Side-chain replacements in a minibinder against dUTPase

The target is dUTPase, with the sequence: MNLKKLFELQRQLDERIEQEHPRQDGEDRLEKKILALAVEVGELANETRCFKFWSVKPPSEQAVILEEYADVLRFGLSIGLDILDEMYLDFFPFHWDNITRQFIEIFARIGELGFVIKTGGKRWIKYEYEQLMRLIFGLAPLLGFTWEQVMDAYLRKNAINYERQDSGVY

The starting minibinder has the sequence: MTKEEKLEIALERLKEMAENGASEREVYKVAISFLKELAKDSLKEAQEAEKRIEKVFEKYYPQ

Predicted structure:
Amino acid sequence: MNLKKLFELQRQLDERIEQEHPRQDGEDRLEKKILALAVEVGELANETRCFKFWSVKPPSEQAVILEEYADVLRFGLSIGLDILDEMYLDFFPFHWDNITRQFIEIFARIGELGFVIKTGGKRWIKYEYEQLMRLIFGLAPLLGFTWEQVMDAYLRKNAINYERQDSGVY
Amino acid sequence: MTKEEKLEIALERLKEMAENGASEREVYKVAISFLKELAKDSLKEAQEAEKRIEKVFEKYYPQ
């Protein structure tokens, strides 16, 4: 799966959302998307339960984890559409050797991206976005998902969102 | 020391690092740390400093 197709699918969804919920003059939706991404990453971590050393409960079912991963991916792609002049990214997916470290690093890069967006500078914004996305993509194999599983989950999640926008039901 | 004097010192440090062979990433780490310190008092000043810092990067690490 190439990254260009993912961005194109996300662009179509984002355009539908804009039509249904037009932005107001001066509204900064980018900052809201960054917060939403952080929340979704936290929700994904909760489903893995990777940090709950005080509990013997198993992780959520893999299907549930995969659906939450697709939500993280959606927001990551949507942010890229807002900040990049070109949808060509030059990175290789990367992961640490444990899931807890991966989440900590993802949160750290979300914070760095949020900062450089506020100070400006397209060089830094692109760099930080690439550092964030390489970790998000690298998280998939760490959680046990193949690229095919990720794409299937993304497409299913995207189709559900289309139906909700068409019907007006949230 | 004034904020402008601090900025001039930071810019000279970035230039010296680049001239001595530091990588773009090494210089970036110093630059971003300085921008974060400025942003504690004023986002506007951090934004203005970023523009001057970018000129240093364009000179030593052109695209």

Everything said here about structures and binding is computed rather than measured.

1. The first variant is Y28E. In binder helix 2, Tyr28 lies against the target's Trp124 and Tyr127 and hydrogen-bonds to its Glu128. Predicted binding is sharply reduced, and the starting design remains the current lead. Glu28 keeps only the Trp124 contact and brings a negative charge close to Glu128, so lost aromatic packing and repulsion probably both contribute.

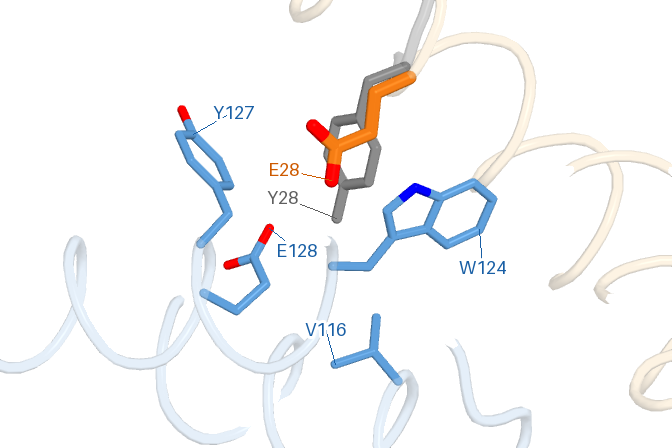
Y28E near target Trp124, Tyr127 and Glu128, with the old side chain gray, the new one orange and target residues blue. Dashes in these pictures mark polar contacts in a single prediction; some don't hold up in repeat predictions, and the text doesn't count them.

2. L43D replaces a leucine in binder helix 3 that rests against target Lys118. The variant is dropped, with predicted binding greatly reduced. Asp43 hardly reaches the lysine, and binder Ile32 loses contact with target Phe115. Despite its positive tip, Lys118 seems to offer mainly a hydrocarbon stem here, which suits leucine.

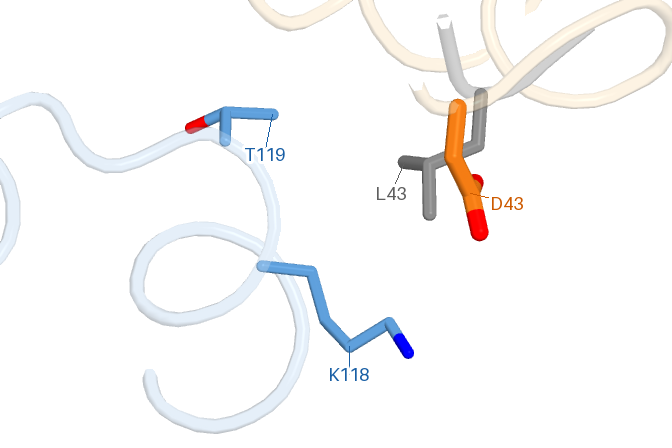
L43D beside target Lys118 and Thr119.

3. E50N+F57V alters two helix 3 residues. Glu50 contacts target Gly120 and Trp124, hydrogen-bonding to the latter, while Phe57 covers target Arg123 and Trp124. Predicted binding is heavily reduced, and the current lead stands. No reliable binding arrangement emerges. Shorter side chains may leave Trp124 uncovered, but the two effects cannot be separated.

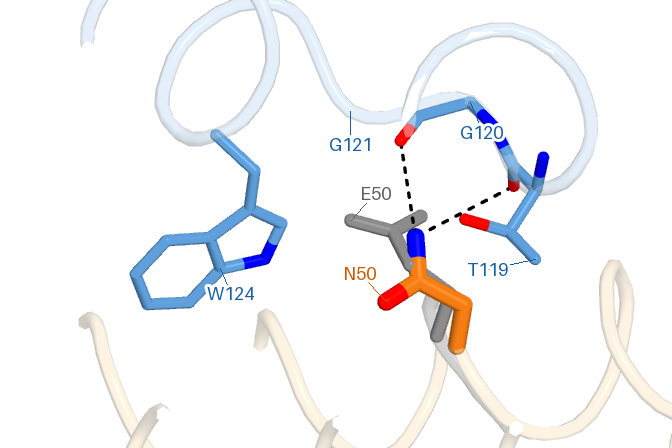
E50N with target Thr119, Gly120, Gly121 and Trp124.

4. E50M again replaces the glutamate that touches target Gly120 and Trp124. Predicted binding is improved, and this variant becomes the current lead. Met50 settles against target Thr119, Gly121 and Trp124. Binder Glu54 also gains contact with target Gly121 and exchanges its Arg123 salt bridge for hydrogen bonds to the backbone of Lys122 and Arg123. A flexible nonpolar chain probably fits between the glycine loop and the tryptophan better than a carboxylate, which is costly to strip of water.

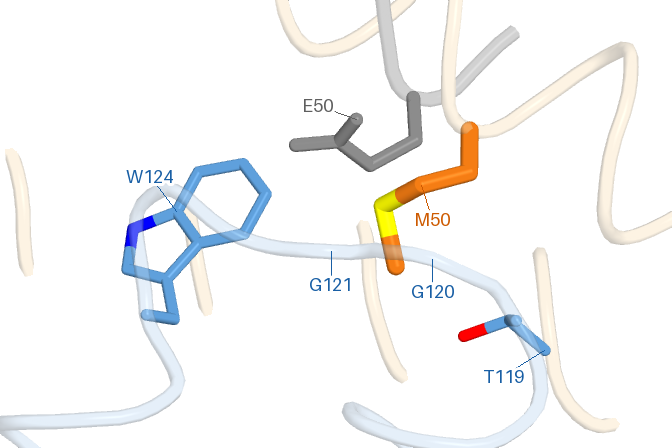
E50M with target Thr119, Gly120, Gly121 and Trp124.

5. In E24G+L43E, binder helix 2 gives up Glu24, which forms a salt bridge with target Arg123, and helix 3 gives up the leucine against target Lys118. The pair is not kept, as predicted binding is strongly reduced. The binder cannot be placed with confidence. Glycine may loosen the helix and glutamate may weaken nonpolar packing, though neither is isolated here.

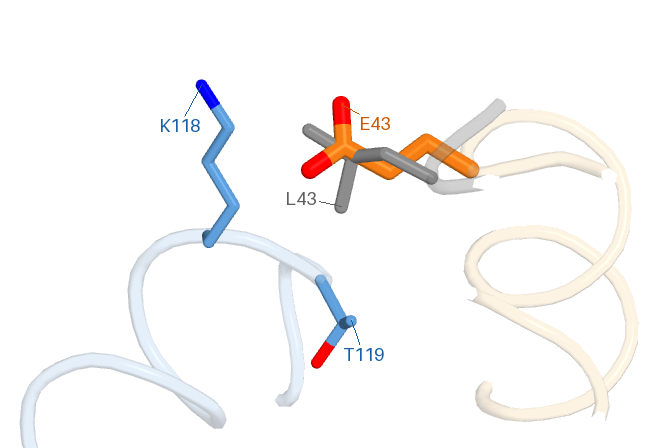
L43E beside target Lys118 and Thr119.

6. Next comes E54M+Y61W. Binder Glu54 touches target Gly121 and Arg123 and bonds to the backbone of Lys122 and Arg123. Tyr61, in the binder's terminal loop, makes a backbone hydrogen bond to Arg123. With predicted binding improved, the current lead now carries E50M+E54M+Y61W. Met54 lacks the glutamate's hydrogen bonds but packs against Gly121, Arg123 and also Trp124, while Trp61 preserves the backbone bond. Wider nonpolar coverage of Trp124 is a plausible cause, but the credit belongs to the pair.

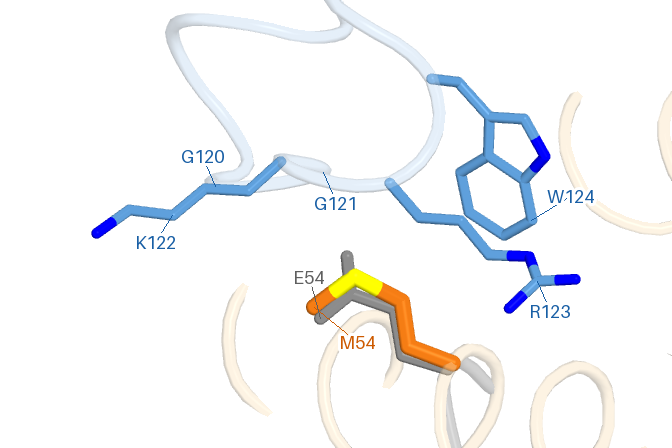
E54M among target Gly121, Lys122, Arg123 and Trp124.

7. K36R+F57Y makes two conservative replacements. Lys36, in binder helix 2, forms a salt bridge with target Glu112 and leans on Phe115, while binder Phe57 lies over target Arg123 and Trp124. Predicted binding is much reduced, so neither is adopted. Both new residues keep their predecessors' partners. Binder Met54 loses target Gly121 and helix 2 gains other contacts, but these shifts do not explain the size of the loss.

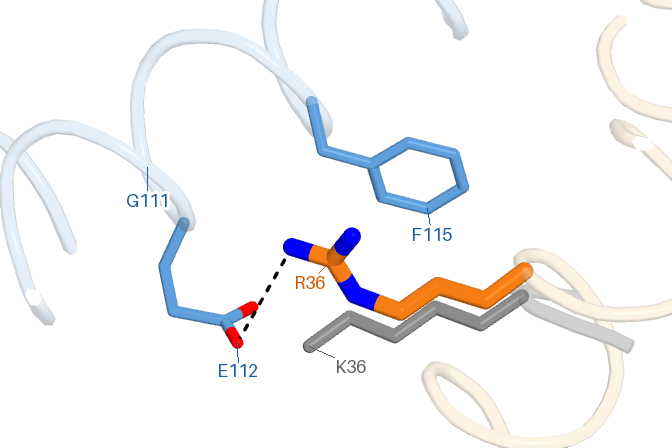
K36R near target Glu112 and Phe115.

8. E24Y+M54S replaces the binder glutamate paired with target Arg123 and the methionine spanning target Gly121, Arg123 and Trp124. The current lead stays, since predicted binding is substantially reduced. Tyr24 lies against target Tyr127, Ser54 makes no lasting contact, and binder Phe57 loses Arg123. Serine is probably too small to fill the methionine's space, although the tyrosine may share responsibility.

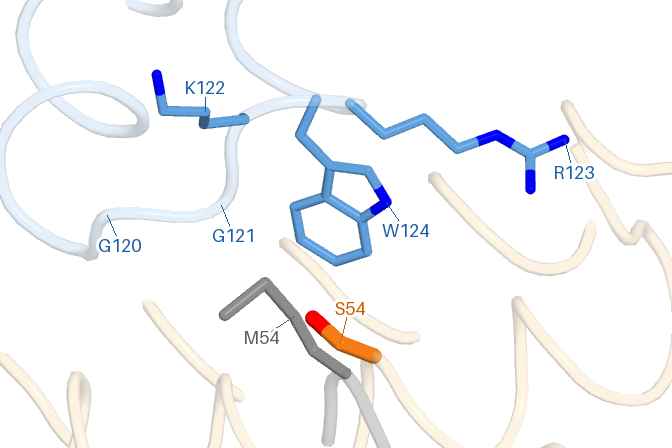
M54S among target Gly121, Lys122, Arg123 and Trp124.

9. F57E changes only the binder ring that covers target Arg123 and Trp124. Here predicted binding is sharply reduced, and Phe57 is retained. Glu57 merely grazes both residues, and binder Met54 loses Arg123. Binder Ala31, Leu35 and Ile53 gain contact with Trp124 without making up the loss. This site appears to need a broad nonpolar face more than an opposite charge.

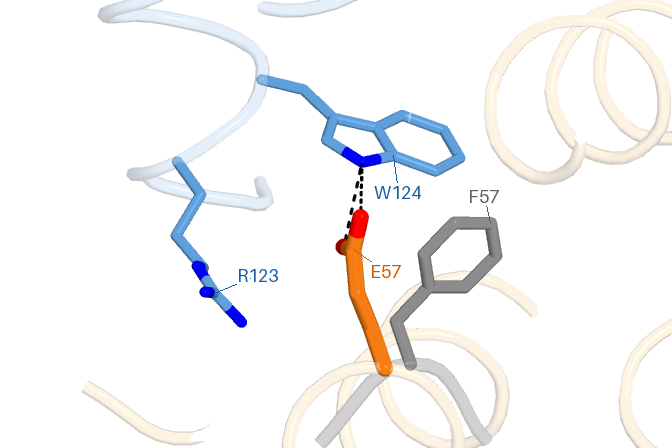
F57E beside target Arg123 and Trp124.

10. A39K+F57L combines a replacement in binder helix 2, where Ala39 touches target Phe115, with another at the ring over target Arg123 and Trp124. Predicted binding is greatly reduced, leaving the current lead in place. Lys39 still meets Phe115, while Leu57 keeps Trp124 but misses Arg123. Leucine may be a poor substitute for a flat ring, and lysine may be an awkward neighbor for Phe115, but their shares are unknown.

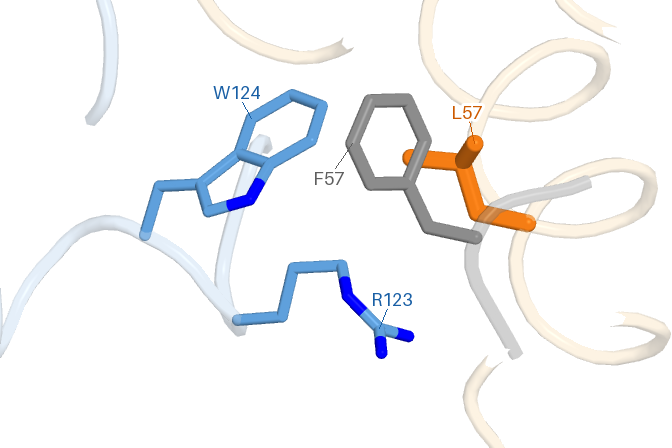
F57L beside target Arg123 and Trp124.

11. L43Q puts a neutral polar side chain in place of the binder leucine on target Lys118. This variant is set aside with predicted binding strongly reduced. Gln43 still contacts the lysine, while binder Arg25 stops packing against target Tyr127. Since both an amide and an acid fare poorly at position 43, the loss of nonpolar character is a likelier cause than charge.

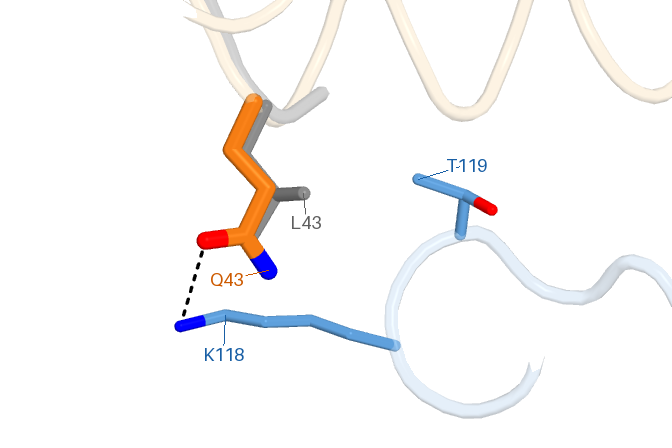
L43Q beside target Lys118 and Thr119.

12. E24D shortens the binder acid that pairs with target Arg123. Predicted binding is essentially unchanged, and the current lead keeps Glu24. Asp24 has no persistent contact with the target, which suggests that the salt bridge contributes little, as is common for ion pairs exposed to water.

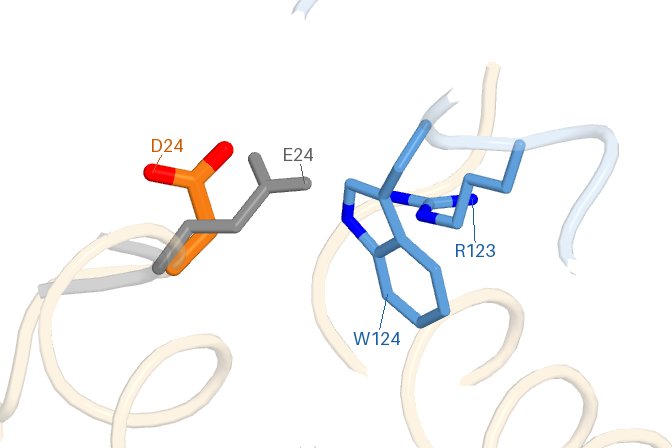
E24D near target Arg123 and Trp124.

13. L43E is now tried alone, replacing the binder leucine against target Lys118. Predicted binding is reduced, though less severely than with aspartate or glutamine, and Leu43 stays. Glu43 still packs against the lysine. Its length and opposite charge may partly offset the lost nonpolar surface, although no salt bridge appears.

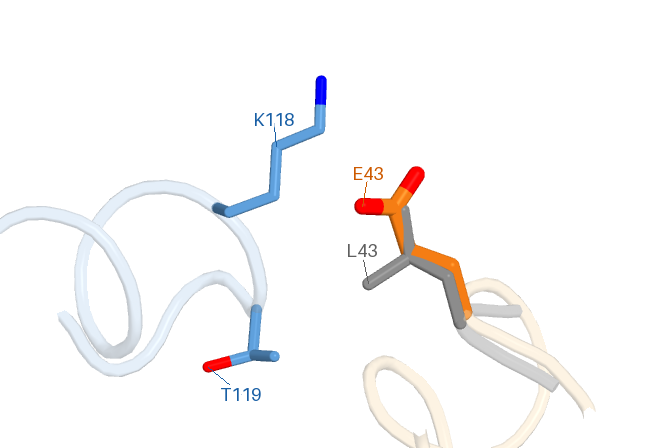
L43E beside target Lys118 and Thr119.

14. L35F enlarges a residue of binder helix 2 that sits against target Phe115. The result is heavily reduced predicted binding, and the replacement is discarded. No dependable model of the complex is obtained, so the contacts offer no explanation. The rigid ring may be too bulky for the space leucine fills.

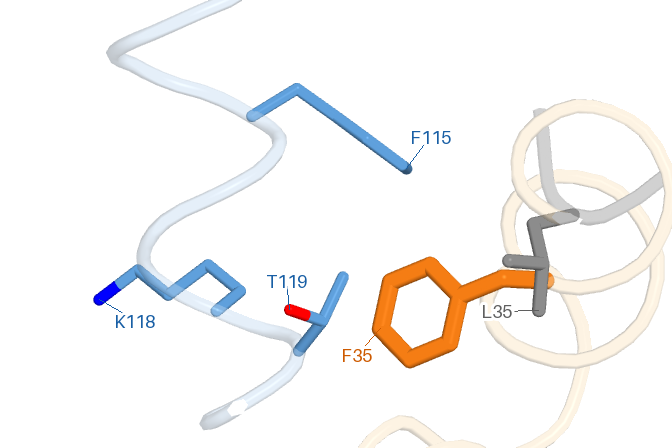
L35F near target Phe115, Lys118 and Thr119.

15. R25H replaces an arginine in binder helix 2 that both hydrogen-bonds to target Tyr127 and lies against it. Predicted binding remains about the same, and the current lead keeps Arg25. His25 preserves the hydrogen bond without the packing, so that packing and the arginine's charge seem dispensable.

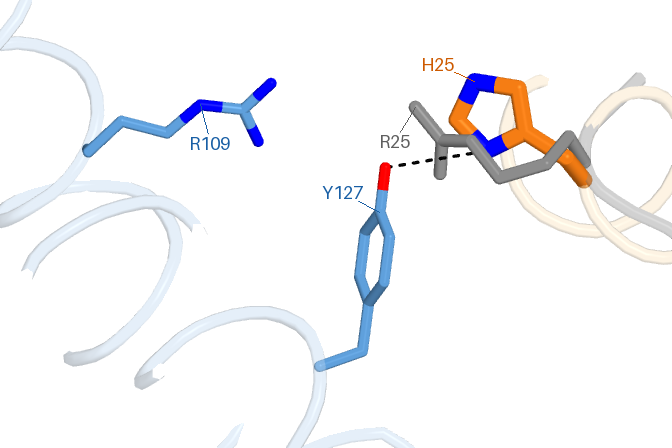
R25H with target Arg109 and Tyr127.

16. K36Q+M54Y replaces the binder lysine that meets target Glu112 and Phe115, and the methionine on target Gly121, Arg123 and Trp124. Predicted binding is greatly reduced, and the current lead is retained. Gln36 stays on Phe115 but trades the salt bridge for a hydrogen bond. Tyr54 contacts Arg123 and bonds to its backbone, yet loses Gly121 and Trp124. Either the lost charge pair or the ring's poorer fit could be responsible.

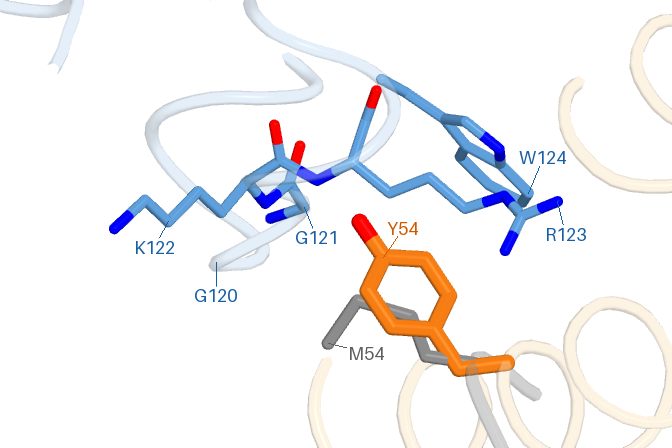
M54Y among target Gly121, Lys122, Arg123 and Trp124.

The best design overall is variant 6, carrying E50M+E54M+Y61W. Its predicted binding is greatly improved over the start, and its interface is modelled with confidence.

Its sequence is: MTKEEKLEIALERLKEMAENGASEREVYKVAISFLKELAKDSLKEAQEAMKRIMKVFEKYWPQ

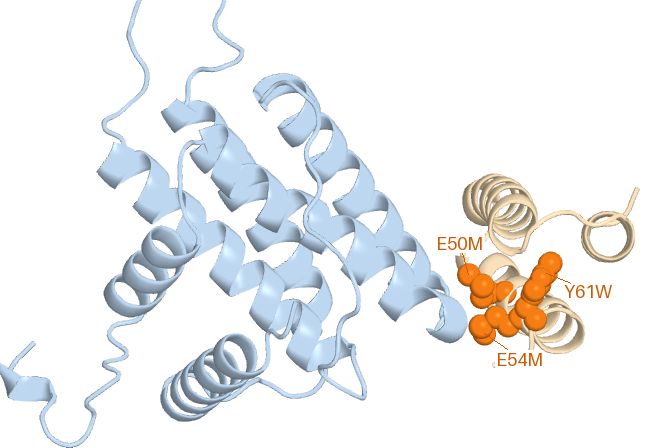
The final complex, with the target pale blue, the binder pale orange and the side chains that differ from the start as orange spheres.

The predictions favor nonpolar coverage of the target's Trp124, the stem of Arg123 and the adjoining glycine loop. The binder supplies this through flexible methionines at 50 and 54 and aromatic rings at Tyr28 and Phe57, with Tyr28 also engaging target Tyr127 and Glu128. Met50 is supported on its own, whereas the gain from Met54 is shared with Trp61. At target Phe115, the favored arrangement is binder Ile32, Leu35 and Ala39, with Lys36 also reaching target Glu112. At target Lys118, leucine is preferred at binder position 43, beside the hydrogen bond from binder Gln47 to the lysine's backbone. Binder positions 24 and 25 tolerate the conservative replacements tried.

The same predictions argue against an acid at binder position 28 or 57, a polar residue at 43 and a bulky ring at 35. Serine or tyrosine at 54 and other substitutes for Phe57 are also suspect, though they were tried only in pairs. Near this target's lysine and arginine, well-fitted nonpolar side chains are generally favored over added negative charge.